The target is an RloB family protein from Longimicrobium.

Target sequence: MARRDARRDSGRALQRRGPTRDPLPYILVVCEGKVTEPQYINGFKIAHGVTTVRLDIHSSSGNPLGLVERAIELRDESVRDARRADDENLAYDQAWCVVDVDEHPRLDEARALAARSRIELAVSNPCFELWLLLHFADQTGHLSCSAAVTALRRHLSGYDKHLRFGDLANGYEDAVRRARALDKNQEKHGAAGGNPSTGVHGLMECIRQNGQSARLER

Starting minibinder sequence: VPKLTKRGLRARIERLAREQLGEDDPQVVEVFFANGPMADDPFTEEEKALAREVLGDDWEDYLER

Modelled complex:
């Protein structure tokens, strides 16, 4: 039997035939920003030598609900393309949205749609720059997005939405640890997803683990 | 071969290139790993060269547009 289950139960690629190894994961990422998030994710992939995950990155303007709707649309499109080409590997295995809280009153609707549509969310409160800041320093107190950008610029001189992952790379493990600690603290106070918090570590660890897991199994 | 969206055709080119040329092929790495194109970006000249290699000179005929 194939190593992966070929049953059609989730829209993920369920069966791969071939040698003893599974095909590489295909991950959709829909971001609010056109510059910062794509530069970070692509730089991370290159710096960690992750050749075992295929990434498809889209930027979409609009609120978090619109991003989730866009991710669903792209995933459905990928299933249709896979069917038309008779190639199951054209369909995404996972779909993520990277969103900022930043005064969006419809975030709860986006969370609900994502949950029932099996779209993963990487939510940063107040914004993605908090995740970047955690590469350099702790941040436990509430802050605005503009304050997060200001604090980040003390470590990334001239930060203007453009970044080089090399400037952040040494801080990655600390960023994951700090982000996890923020999640625990917010949950402890009944404020899951409160300011400050960021779920970007979940996306990045998903990418890194798939690459490392595939590599180790070779 | 049925027509595909731009994202679908880009994914098909990557799939065929990895399969026919290998995951570590310098052309595959340069196009799909090192550059990291956004799905809605225009096809780069490097992508077009790879598309011609794995799909043939008429590769744009697969595009739904």
């Amino acid at each position: 039997m194939a190593r992966r289950d070929a049953r059609r139960d989730s829209g993920r690629a369920l069966q791969r035939r071939g040698p003893t190894r599974d095909p590489l994961p295909y991950i959709l990422v829909v971001c609010e920003g056109k510059v910062t998030e794509p530069q970070y994710i692509n730089g991370f992939k290159i710096a960690h030598g992750v050749t075992t995950v295929r990434l498809d990155i889209h930027s979409s303007s609009g609120n978090p609900l619109g991003l989730v709707e866009r991710a669903i649309e792209l995933r459905d499109e990928s299933v249709r393309d896979a069917r038309r080409a008779d190639d199951e590997n054209l369909a995404y295995d996972q779909a993520w949205c990277v969103v900022d809280v930043d005064e969006h009153p419809r975030l709860d609707e986006a969370r609900a749609l994502a949950a029932r549509s099996r779209i993963e969310l990487a939510v940063s409160n107040p914004c993605f720059e908090l995740w970047l800041l955690l590469h350099f320093a702790d941040q436990t107190g509430h802050l605005s997005c503009s304050a997060a950008v200001t604090a980040l610029r003390r470590h990334l001189s001239g930060y203007d939405k453009h970044l080089r992952f090399g400037d952040l790379a040494n801080g990655y493990e600390d960023a994951v640890r700090r982000a996890r600690a923020l999640d625990k603290n917010q949950e402890k106070h009944g404020a899951a997803g409160g300011n400050p918090s960021t779920g970007v570590h979940g996306l990045m660890e998903c990418i890194r683990q798939n690459g490392q897991s595939a590599r180790l199994e070779r | 071969v049925p027509k595909l969206t731009k994202r679908g055709l880009r994914a098909r080119i990557e799939r065929l290139a990895r399969e026919q040329l290998g995951e570590d092929d310098p052309q595959v790495v340069e196009v799909f790993f090192a550059n990291g194109p956004m799905a809605d970006d225009p096809f780069t000249e490097e992508e077009k060269a790879l598309a011609r290699e794995v799909l043939g000179d008429d590769w744009e005929d697969y595009l739904e547009r």

All structures and binding outcomes here are computational predictions, and none has been measured.

## Step 1: M38->T

The starting design is our first baseline. Its M38 sits in a loop and rests against the target's P38 and I57. With threonine there, predicted affinity is essentially unchanged.

The shorter side chain only grazes those residues, which suggests that methionine's packing contributes little. Elsewhere, binder T5 gains a hydrogen bond to target E77, and binder L4 loses contact with target A85. The baseline keeps M38.

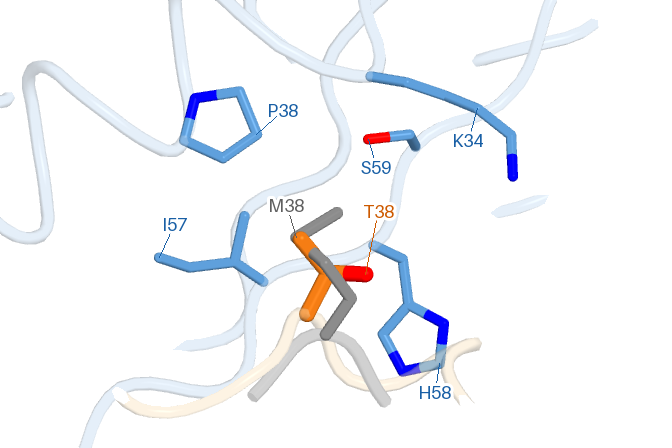
M38->T near target P38 and I57, with the old side chain in gray, the new one in orange and target residues in blue. Each close-up shows one of several predicted models, with close polar atoms joined by dashes; the description keeps to bonds found in a majority of the models.

## Step 2: R12->E + R18->T

Both arginines lie in the binder's first helix. R12 forms a salt bridge with target D87 and leans on target L90, while R18 touches target L24.

Predicted affinity decreases sharply, and no reliable binding pose emerges. Glutamate may be repelled by D87, though the loss of R18 could also matter. Neither mutation is kept.

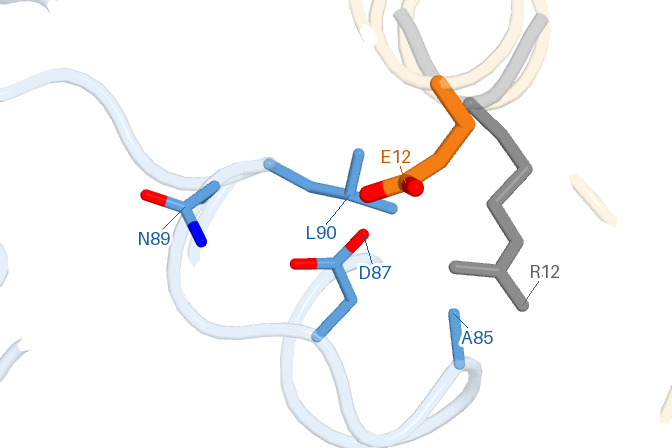
R12->E overlaid on the baseline pose, near target D87 and L90.

## Step 3: P2->R

P2, in the binder's opening loop, only brushes target R84. Swapping it for arginine leaves predicted affinity about where it was.

The new side chain lies against R84, and binder R7 picks up a salt bridge to target E77. The cost of bringing positive charges together may cancel these gains. P2 stays.

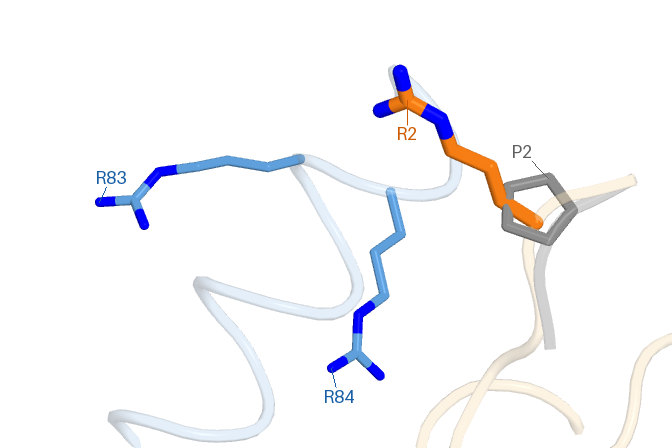
P2->R beside target R83 and R84.

## Step 4: K3->D

Next along the binder loop, K3 hydrogen-bonds to target R84 through its backbone. Aspartate brings a large decrease in predicted affinity and is discarded.

The variant cannot be placed on the target with confidence. The old contact doesn't explain this, since aspartate could make the same backbone bond. One possibility is that negative charge is unwelcome near target D81.

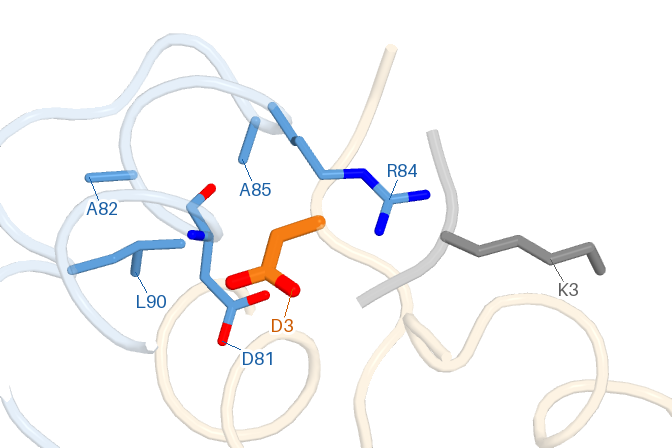
K3->D overlaid on the baseline pose, near target D81, R84 and A85.

## Step 5: D40->L + E64->R

These mutations replace acidic residues in the binder's loops. D40 hydrogen-bonds to target H58, and E64 forms a salt bridge with target R84.

Predicted affinity decreases steeply, leaving the pose uncertain and the baseline unchanged. Leucine's side chain cannot hydrogen-bond, and arginine would face R84 with a like charge, so either or both could be responsible.

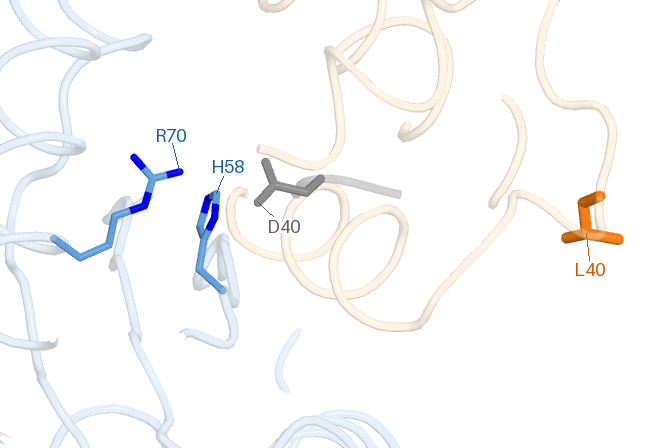
D40->L superimposed on the baseline pose, with target H58 and R70.

## Step 6: K3->E

Binder K3, with its backbone bond to target R84, now becomes glutamate, which is closer to lysine in length than aspartate is. The result is a large decrease in predicted affinity, with no dependable pose.

Both acidic replacements have now had this effect on their own, pointing to charge more than length as the likely cause. The lysine remains.

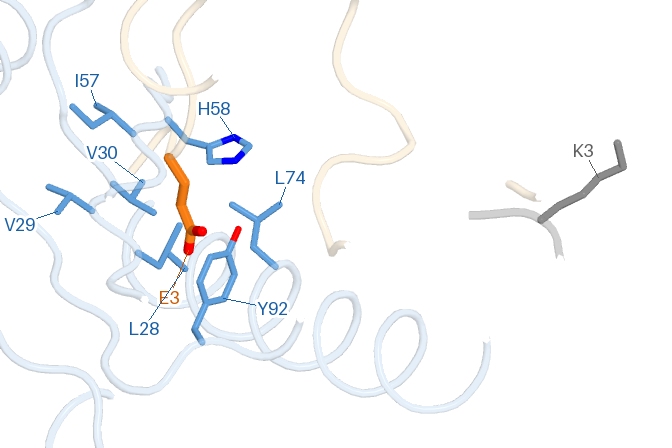
K3->E overlaid on the baseline pose, with target residues including I57, H58, L74 and Y92.

## Step 7: L4->N + R7->S

Binder loop residue L4 nestles against target D81 and A85. R7, in the first helix, is richly connected to the target: it forms salt bridges with D56 and D81, contacts E77, S78 and Y92, and hydrogen-bonds to Y92 and the L90 backbone.

Predicted affinity decreases greatly, and the pair is dropped. No convincing complex forms in the prediction. Serine is probably too short to maintain arginine's network, and it lacks the charge, but the effect of a polar residue at position 4 cannot be separated out.

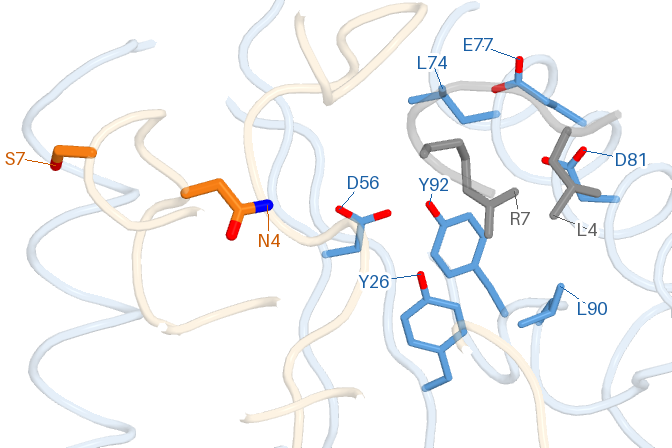
L4->N + R7->S laid onto the baseline pose, among target D56, E77, D81, L90 and Y92.

## Step 8: A34->W + D40->L

A34, just past the binder's second helix, makes only glancing contact with target I46. Binder D40 supplies the hydrogen bond to target H58.

Together the mutations cause a large decrease in predicted affinity and leave the pose unresolved, so neither is retained. D40->L is shared with step 5, making it a suspect, although the bulky tryptophan may simply not fit.

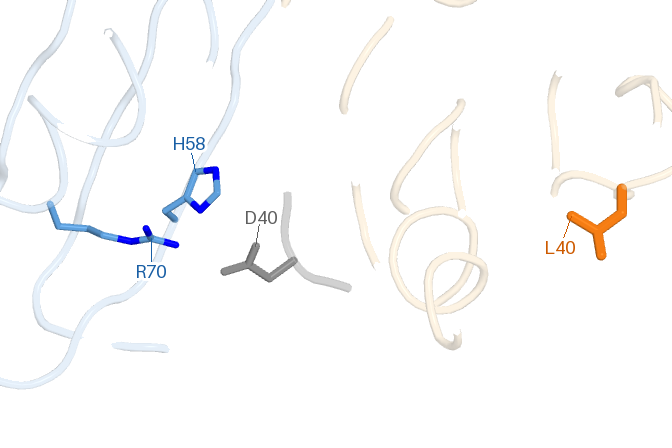
D40->L placed on the baseline pose, beside target H58 and R70.

## Step 9: R7->H + E64->Y

This pair alters binder R7, with its network around target D56, D81 and Y92, and binder E64, the partner of target R84. Predicted affinity decreases by a wide margin, and the baseline stands.

There is no trustworthy pose to inspect. Histidine is shorter than arginine and mostly neutral, and tyrosine lacks glutamate's charge, so lost salt bridges at either site are a plausible cause.

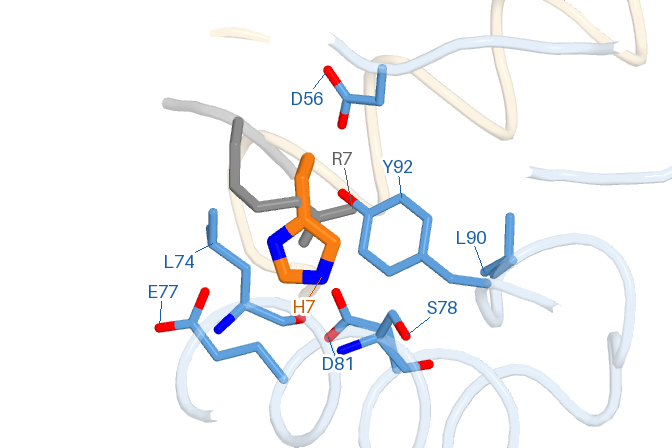
R7->H among target D56, E77, D81 and Y92.

## Step 10: T5->S

T5, in the binder's opening loop, sits against target E77 and D81 and hydrogen-bonds to D81 through both side chain and backbone. Serine keeps its hydroxyl and removes a methyl group. Predicted affinity increases, making this the new baseline.

S5 preserves the bonds to D81 and also hydrogen-bonds to E77. Without the methyl, the hydroxyl may settle more easily between the acids. Threonine reached E77 in step 1 with no net benefit, so that bond may not be the whole explanation.

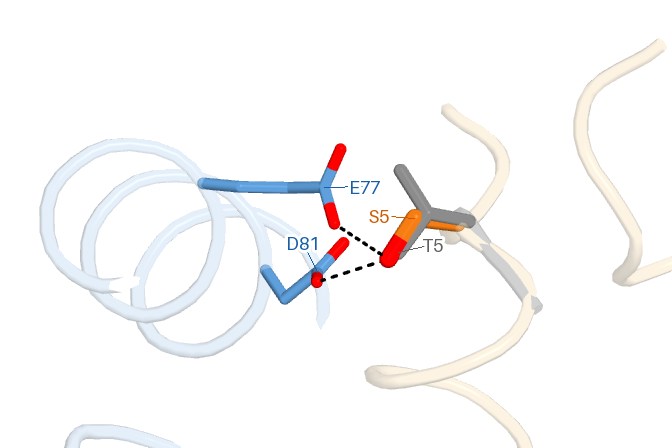
T5->S beside target E77 and D81.

## Step 11: S5->E + E64->S

The binder's new S5, bonded to target E77 and D81, becomes glutamate, while its E64, paired with target R84, becomes serine. A steep decrease in predicted affinity follows, and both mutations are set aside.

The binder's placement is now uncertain. Glutamate would crowd negative charge into an acidic patch, and serine cannot replace the salt bridge to R84. Both may contribute.

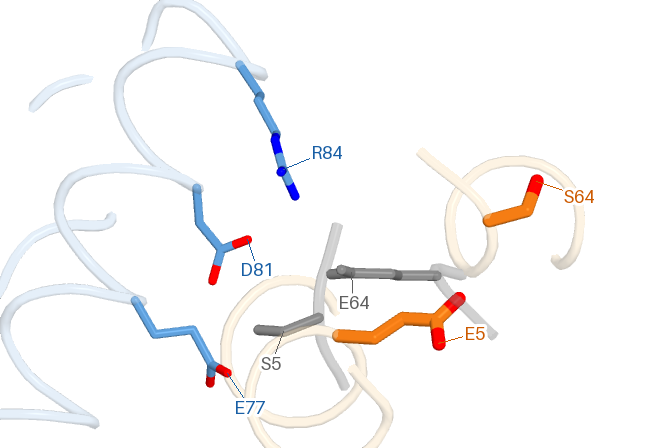
S5->E + E64->S overlaid on the baseline pose, with target E77, D81 and R84.

## Step 12: K3->E + S5->H + E23->F

In this baseline, binder K3 only skims target R84, and S5 bonds to target E77 and D81. E23, in the loop after the binder's first helix, forms a salt bridge with target R218.

Predicted affinity decreases heavily, with no clear pose, and the trio is rejected. K3->E was damaging alone in step 6 and may be enough here. Histidine could also be too large for serine's place.

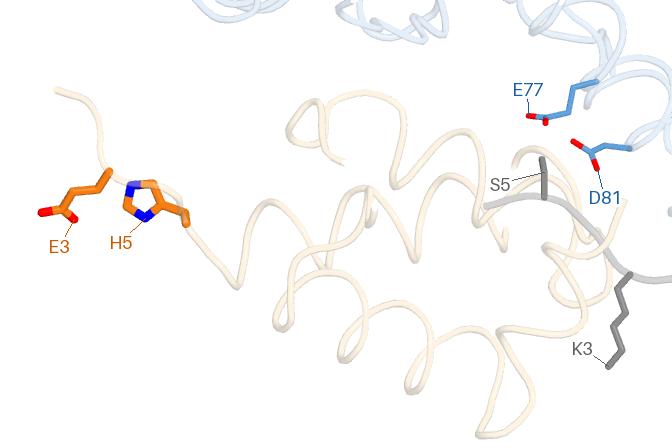
K3->E + S5->H superimposed on the baseline pose, near target E77 and D81.

## Step 13: R12->Y + M38->N

Binder R12 pairs with target D87 and touches target L90, while binder M38 lies against target P38 and I57. With tyrosine and asparagine in their places, predicted affinity increases, and both join the baseline.

Y12 gives up the salt bridge and lays its ring against target A85 and L90. N38 hydrogen-bonds to the backbone of target S59, and binder P2 gains contact with A85. The benefit could come from nonpolar packing, the new hydrogen bond or both. Evidently position 12 can do without a positive charge in this setting.

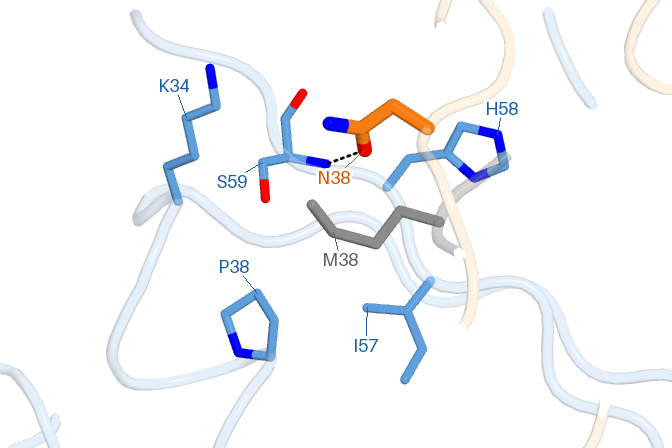
M38->N near target P38, I57 and S59.

## Step 14: E23->F

This mutation from step 12 now appears alone, removing the binder glutamate that pairs with target R218. Predicted affinity holds roughly steady.

F23 rests on target L24 instead, apparently trading a salt bridge for hydrophobic contact of similar value. That suggests the other mutations drove the decrease in step 12. The baseline retains E23.

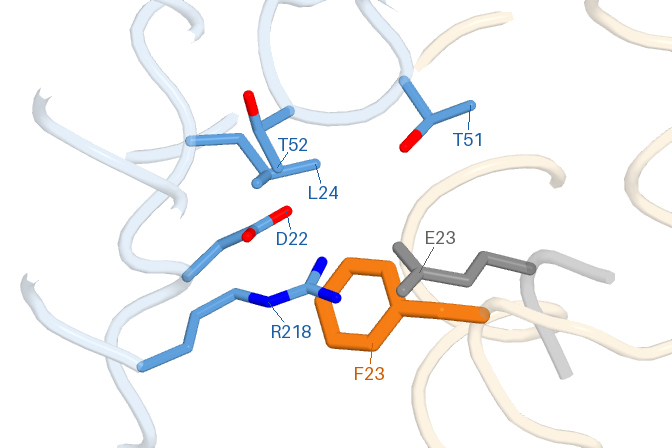
E23->F with target D22, L24 and R218.

## Step 15: P2->I

Binder P2 now contacts both R84 and A85 on the target. Isoleucine makes little difference to predicted affinity and is not carried forward.

I2 keeps only the A85 contact, and binder F33 loses touch with target V50. With proline, arginine and isoleucine all faring similarly, this position near the chain's start looks tolerant.

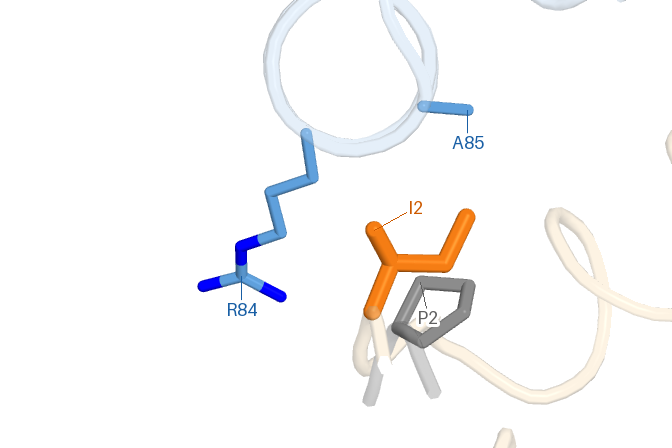
P2->I beside target R84 and A85.

## Step 16: E14->F + E30->A + N35->L

E14, in the binder's first helix, forms a salt bridge with target R54. Neither E30 in its second helix nor N35 in the following loop has a consistent target partner. Predicted affinity increases, and all three mutations enter the baseline.

F14 lies against R54, as aromatic rings often do with arginine. L35 reaches target P38, N42 and I57, while A30 still makes no lasting contact. Binder F32 also gains packing against target K45 and T51. Covering the nonpolar P38 and I57 with leucine is an appealing explanation, but none of these mutations was tested alone.

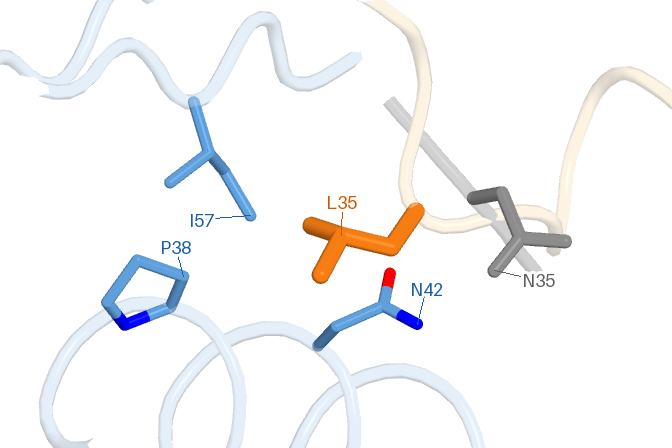
N35->L near target P38, N42 and I57.

## What this target wants from a binder

The best design comes from step 16 and carries T5->S + R12->Y + E14->F + E30->A + N35->L + M38->N. Its predicted affinity is far higher than the starting design's.

Final sequence: VPKLSKRGLRAYIFRLAREQLGEDDPQVVAVFFALGPNADDPFTEEEKALAREVLGDDWEDYLER

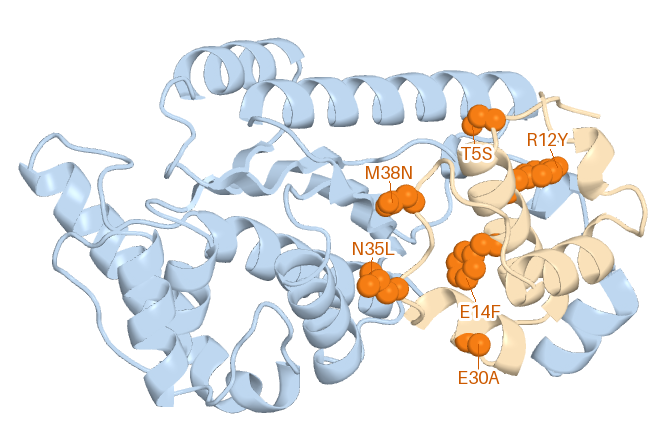
The final complex, with the target in pale blue, the binder in pale orange and side chains that differ from the start as orange spheres.

The predictions favor a binder that meets the target's acidic E77 and D81 with a small hydroxyl side chain at position 5 and a long, positive arginine at position 7. Serine at 5 is the only gain traced to a single mutation, while R7's importance is inferred from its contacts and from paired mutations. Complementary charges surround this patch and extend beyond it: in the final model, binder R15, D40 and E64 pair with target D87, R70 and R84, respectively.

Elsewhere, the favored design relies largely on packing. It has aromatic rings at binder position 12, against target A85 and L90, and at 14, against target R54. Binder F32 and F33 cover target K45 and T51, leucine at 35 covers target P38 and I57, and a polar asparagine at 38 reaches the target backbone at S59. Binder positions 2 and 23 tolerate the single replacements tried.

The clearest thing to avoid is an acidic residue at binder position 3. Combined mutations also argue, less directly, against acids at 5 or 12, shortening R7, and removing the negative charges at 40 and 64.